# Substitutions in a minibinder for a head-tail connector protein

The target is the head-tail connector protein from Stenotrophomonas.

Target sequence: MSIPTMMQAKSYLRLIDGDLDAVVILAISAAQAEMDAFIGGDTAALRWPADEDVPGDVTGAALLLLKLHFEESDPERAEQWRAIAQRLLFPYRVASGVKEA

Starting minibinder sequence: SPSENDTPAERANRREQMRNFAAAFYDVRQKVRRARERGESEAGGLSPRQVRIAYRPYRQYMDRVREMGYSDEYEEVRREVEARLAEEERRRR

This is the structural model for those sequences.
């Protein structure tokens, strides 16, 4: 299972047919890799093994990163989208709010 | 703990994602190769713009794989996937 799912990704990108499926899979992979690097610890797919378990803000962040990797944007817009995605993901970072006793 | 990312379940999930990525990119590459062999401007229904879009996430994904230290693991998975897909193509002929 991926975050976002293939269905979520294609709906978000407004793609109806399968012509770009390989490209969407590549963009999902890039988005997941970026998201997992940011949150640390267990990957998002293992933390939320079913799509209905994924918090809405995590899905939203993943979709923003997907769009960033799927569409070409100028550096300032890309930075803005990345910052929004990181803000949404911040509460889920492994080190966030956790201290060693 | 930092080691939680390398549990057996984490490794299996990461490798599955790598397999899916490698297979998708192989598909794009083969479409481009076949189009070149036939002198076509489109690659298996993909426009030049769509091909360019596919290569962008490839670079970005590989950057992340390198940053996380998984480059050797990815190359292992890629070779396995490409060998399997190439064999499947041969059988169809």
């Amino acid at each position: 299972m991926s975050i976002p799912t293939m269905m979520q990704a294609k709906s978000y990108l407004r793609l109806i047919d399968g012509d770009l499926d390989a490209v969407v899979i590549l963009a999902i992979s890039a988005a997941q890799a970026e998201m997992d690097a940011f949150i640390g610890g267990d990957t998002a797919a293992l933390r939320w093994p079913a799509d209905e378990d994924v918090p809405g803000d995590v899905t939203g962040a993943a979709l923003l990163l997907l769009k960033l990797h799927f569409e070409e944007s100028d550096p300032e817009r890309a930075e803005q989208w990345r910052a929004i995605a990181q803000r949404l993901l911040f509460p889920y970072r492994v080190a966030s709010g956790v201290k060693e006793a | 703990s930092p080691s939680e990312n390398d549990t057996p379940a984490e490794r299996a999930n990461r490798r599955e994602q790598m397999r899916n990525f490698a297979a998708a990119f192989y598909d794009v590459r083969q479409k481009v190769r076949r189009a070149r062999e036939r002198g076509e401007s489109e690659a298996g229904g993909l426009s030049p713009r769509q091909v360019r879009i596919a290569y962008r996430p490839y670079r970005q994904y590989m950057d992340r794989v390198r940053e996380m230290g998984y480059s050797d693991e990815y190359e292992e998975v890629r070779r396995e996937v490409e060998a399997r897909l190439a064999e499947e193509e041969r059988r169809r002929r």

Nothing here was measured in an experiment: the structures and the effects on binding are all computational predictions.

## The helices facing target residues A22 to S29

With the starting design as the template, what does A24M do in the binder's first helix? Predicted affinity falls sharply, and the template stays as it is. The alanine nestles against target A22, I25 and L26, whereas the methionine mutant cannot be placed on the target with confidence. Both side chains are nonpolar, so the likely problem is size: a space that suits a methyl group may have no room for a long chain.

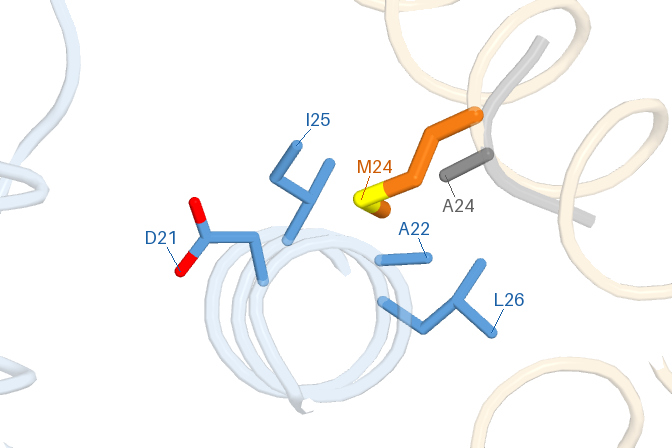
A24M laid onto the template's pose near target A22, I25 and L26, with the old side chain in gray, the new one in orange and target residues in blue. Dashes in these pictures mark polar contacts in a single prediction; only those that persist from model to model count as bonds in the text.

How does Y61E, in the binder's second helix, fare? This mutant is much less likely to bind, by the model, and is set aside. The tyrosine rests against target S29, but with glutamate no reliable arrangement of the complex emerges. Trading a broad aromatic ring for a charge that is costly to shield from water could explain the loss.

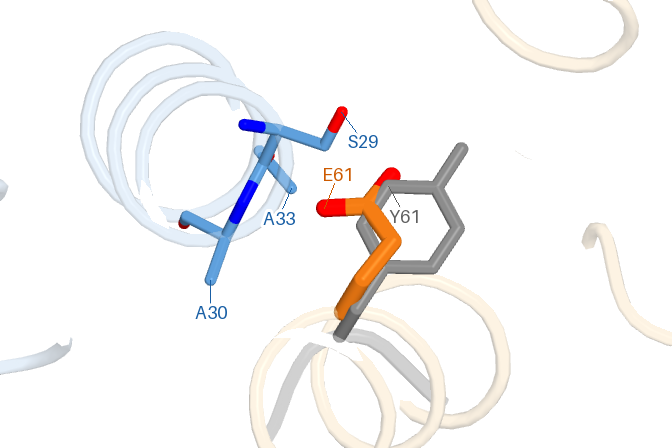
Y61E laid onto the template's pose, with target S29, A30 and A33.

What happens when F21V shrinks a side chain in the first helix? The mutant is predicted to bind more tightly and becomes the template. Phenylalanine lies against target L26 and S29, while valine only grazes them, and binder Y58 now settles against target L26. One reading is that the smaller residue lets its neighbours fit the target helix better.

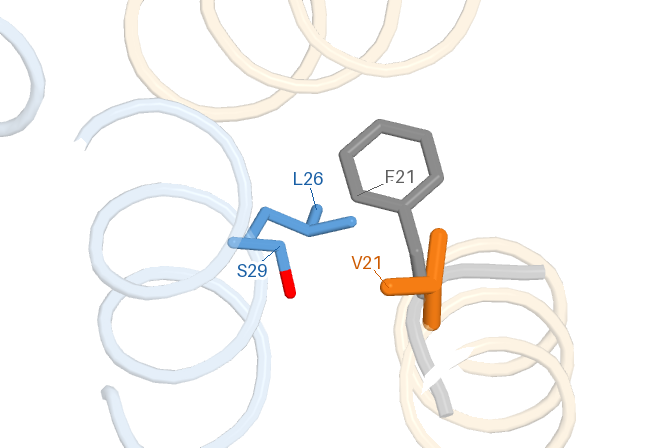
F21V beside target L26 and S29.

## The first helix and the patch around target V23

Does E10H, near the start of the first helix, change the outlook? Predicted affinity stays about level, so the template keeps E10. The glutamate touches target L46 but sits near the like charge of target D42. Histidine still touches that leucine, and it also leans on D42 and forms a hydrogen bond with it. The local chemistry looks more agreeable, and the contacts do not explain why no gain follows.

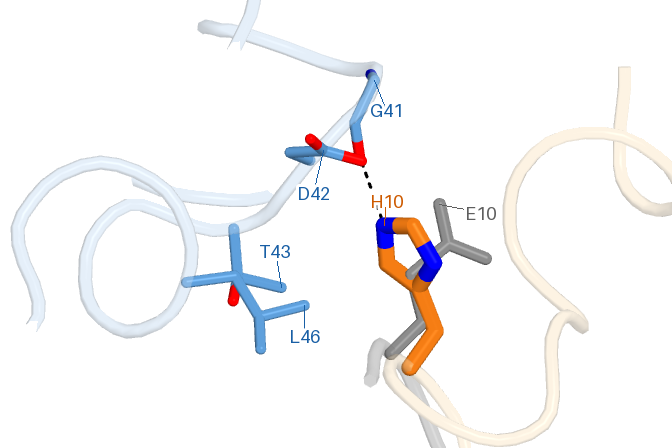
E10H with the template binder laid onto the mutant's pose, near target D42, T43 and L46.

What follows from A54Q in the second helix? The predicted effect is strongly negative, and the alanine stays. It sits against target V23, whereas the glutamine mutant has no dependable bound structure. A longer, polar side chain probably fits poorly against this nonpolar patch, although bulk and polarity cannot be told apart here.

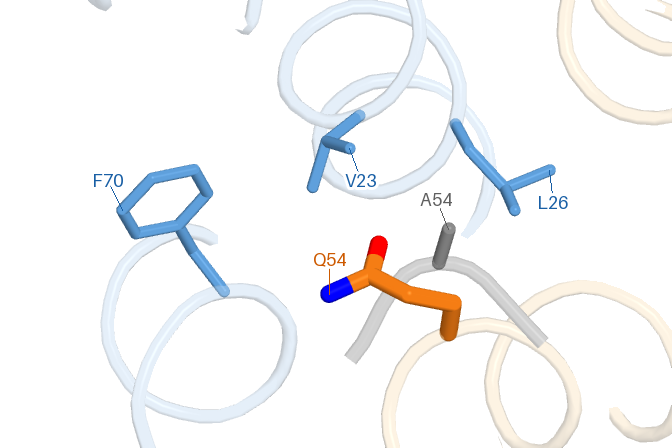
A54Q with target V23, L26 and F70.

Suppose D27V puts a nonpolar residue in place of an acid in the first helix: does it matter? The predicted effect is neutral, and the substitution is not kept. Aspartate only brushes target A22, while valine makes fuller contact with it. Valine is a natural partner for alanine, but the added surface may be too small to count.

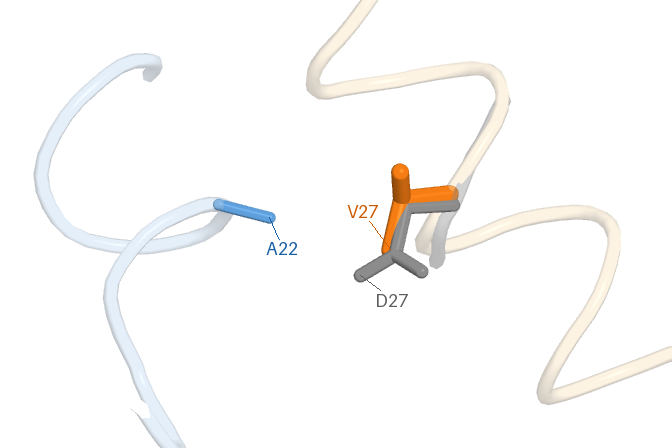
D27V next to target A22.

And if N20D adds a negative charge to the same helix? The mutant is about as likely to bind, by the model, which leaves the template unchanged. Asparagine and aspartate have similar shapes, and each only skims target I25. The position probably remains exposed enough for water to accommodate the charge.

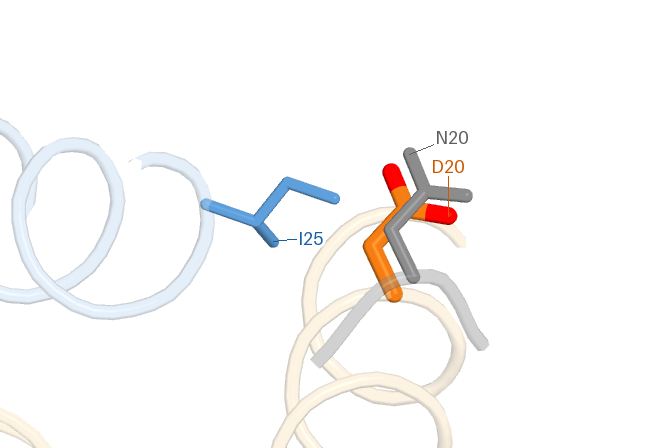
N20D next to target I25.

What comes of I53W, which brings a large ring into the second helix? Predicted affinity hardly moves, and I53 is retained. Isoleucine presses against target F70, while tryptophan makes only glancing contact with target L20, V23, H69, F70 and E72. Binder A54 also loses its contact with target V23. The site seems to have room for the ring without offering it a snug fit.

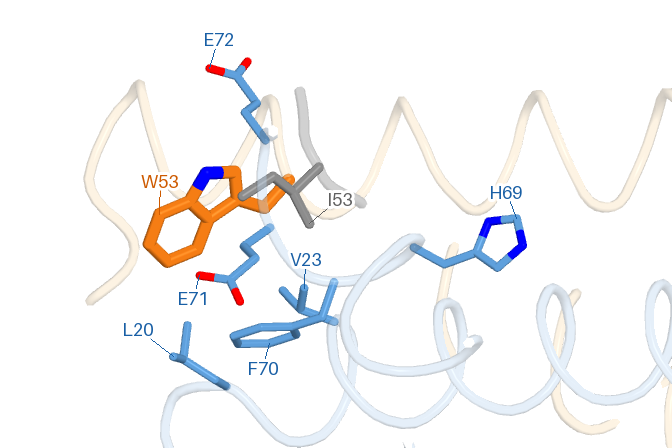
I53W among target L20, V23, H69, F70 and E72.

Does lengthening an acid in the first helix, with D27E, make a difference? The mutant is predicted to bind about as tightly as the template and is not carried forward. Glutamate reaches target A22 more fully than aspartate does, just as valine did. Since a charged and a nonpolar replacement give the same result, closer contact here appears to be worth little.

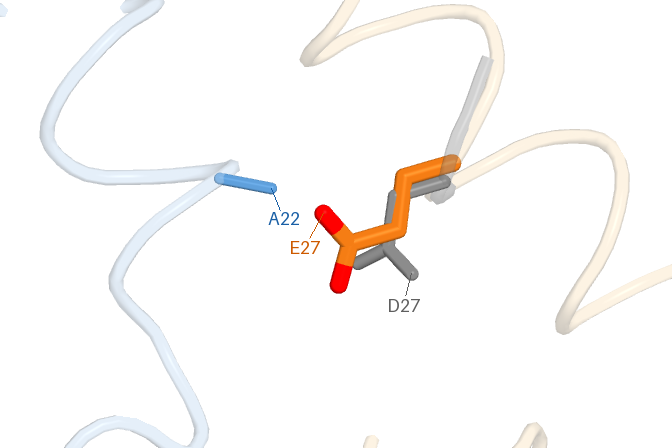
D27E next to target A22.

## The second helix and the loop before it

How does the model respond to Q60I in the second helix? Predicted affinity rises, and the template now carries F21V/Q60I. Glutamine touches target H69 and hydrogen-bonds to it, whereas isoleucine rests on target A30 instead. The contact between binder A54 and target V23 is also lost. A nonpolar fit against the target helix is plausibly worth more than a hydrogen bond for which water can compete.

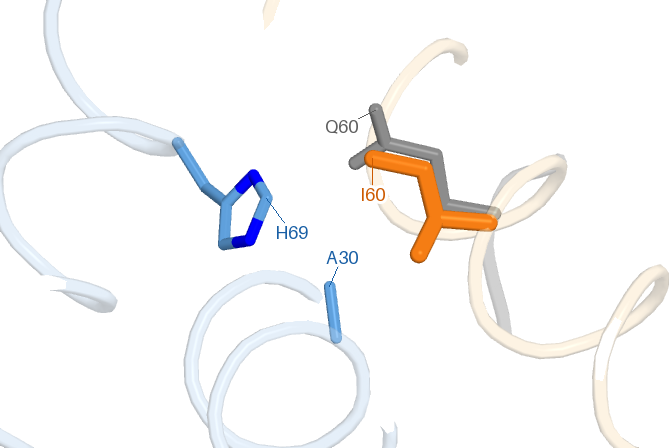
Q60I with target A30 and H69.

What about L46E, in the binder's loop? There is no clear change in predicted binding, so the leucine stays. It lies against target V23, while glutamate finds no lasting partner. Elsewhere, binder K31 gains a hydrogen bond to the backbone of target D19, binder Q50 meets target V23, and binder R56 comes near the like charge of target R82. These gains and losses may roughly cancel.

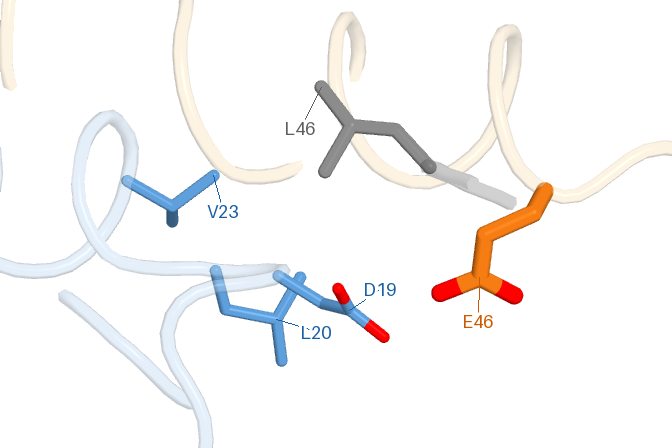
Binder substitution L46E near target D19, L20 and V23.

What does I53Y, with its ring and hydroxyl group, do in the second helix? Predicted affinity holds steady, and the template is unchanged. In this template, isoleucine contacts target V23, F70 and E72. Tyrosine lies along target E71 and E72 and hydrogen-bonds to E72, while binder Q50 loses touch with target L20. The new polar interaction seems only to make up for the nonpolar contacts given away.

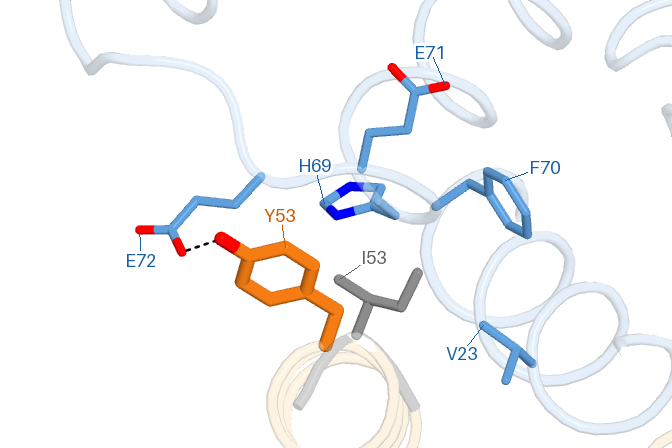
I53Y with target V23, F70, E71 and E72.

## Side chains facing target L26, A33 and F70

What is the effect of removing a ring from the first helix with F25A? The mutant is predicted to bind about as well as the template, which keeps F25. Phenylalanine sits against target L26, which alanine scarcely reaches, and binder A54 regains its contact with target V23. Either that contact compensates or the ring contributes little to begin with.

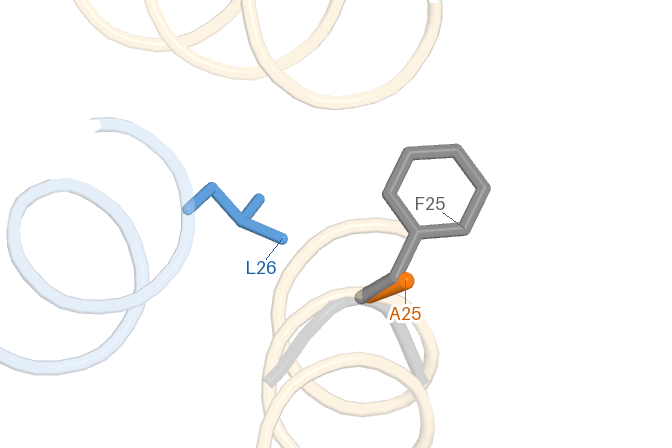
F25A beside target L26.

How does R64K, an exchange of one positive residue for another in the second helix, turn out? The mutant is predicted to bind much more weakly, so arginine remains. Arginine lies across target A33 and A37, whereas lysine contacts target A33 and E34. The longer reach and flat end of arginine may cover the alanine surface better. Even so, this modest shift in contacts does not fully explain so large a loss.

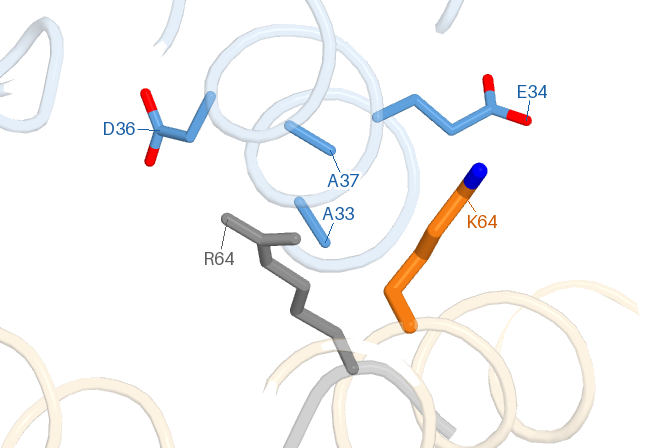
R64K with target A33, E34, D36 and A37.

Where does F25H, a smaller and more polar ring in the first helix, leave the design? It is no more or less likely to bind, by the model, and the substitution is not adopted. Histidine makes only faint contact with target L26, where phenylalanine makes a full one. Together with the alanine mutant, this suggests that close contact from position 25 is dispensable.

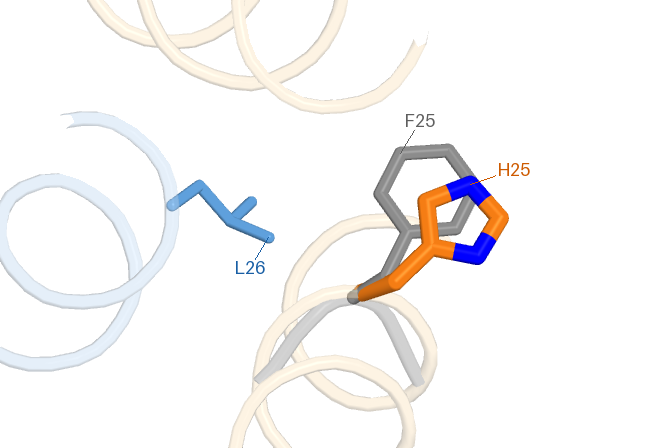
F25H beside target L26.

Does trimming a carbon from a side chain in the second helix, with I53V, alter anything? The predicted effect is negligible, and the template keeps isoleucine. Valine still meets target F70 and E72 but no longer reaches target V23. With tryptophan and tyrosine also tolerated, position 53 appears to accept a wide range of sizes.

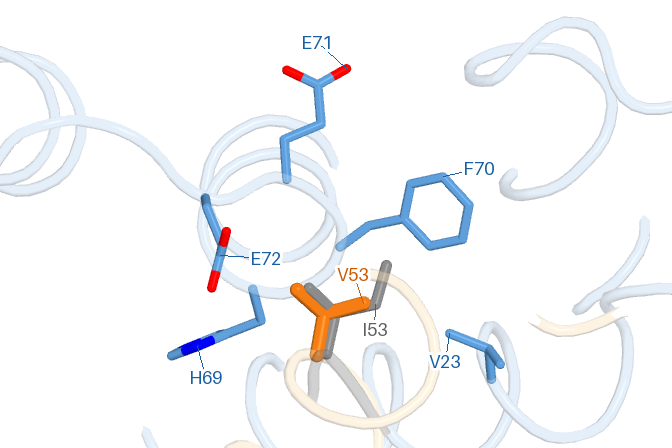
I53V with target V23, F70 and E72.

## The interface as a whole

The best design in the series is F21V/Q60I. It is predicted to bind much more tightly than the starting design, and its interface is modelled with confidence.

Final sequence: SPSENDTPAERANRREQMRNVAAAFYDVRQKVRRARERGESEAGGLSPRQVRIAYRPYRIYMDRVREMGYSDEYEEVRREVEARLAEEERRRR

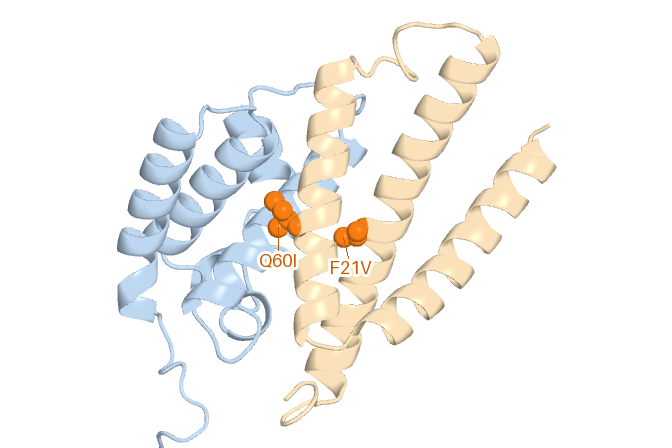
The whole final complex, with the target in pale blue, the binder in pale orange and the side chains changed by F21V/Q60I as orange spheres.

The predictions favor a binder that fits closely along the largely nonpolar face of the target helix running from A22 to A37. Target L26 is central, surrounded by binder A24, F25, P57 and Y58. Further along, binder I60 meets target A30, binder Y61 meets target S29, and binder R64 covers target A33 and A37. On this face the model prefers valine to phenylalanine at binder position 21, isoleucine to glutamine at 60, tyrosine to glutamate at 61 and arginine to lysine at 64. It also favors keeping the small alanines at 24 and 54.

Beside this face, binder L46 and I53 cover target V23, with I53 extending to target F70 and E72. Binder R49 and R52 form salt bridges with target E72, and binder R56 hydrogen-bonds to the backbone of target L68 and H69, although no mutant tests these arginines. Binder positions 10, 20, 25, 27, 46 and 53 tolerate the substitutions tried, and new hydrogen bonds from 10 or 53 bring no predicted gain. The changes to avoid, by the model, are long side chains at 24 or 54, an acid in place of the ring at 61, and lysine as a stand-in for arginine at 64.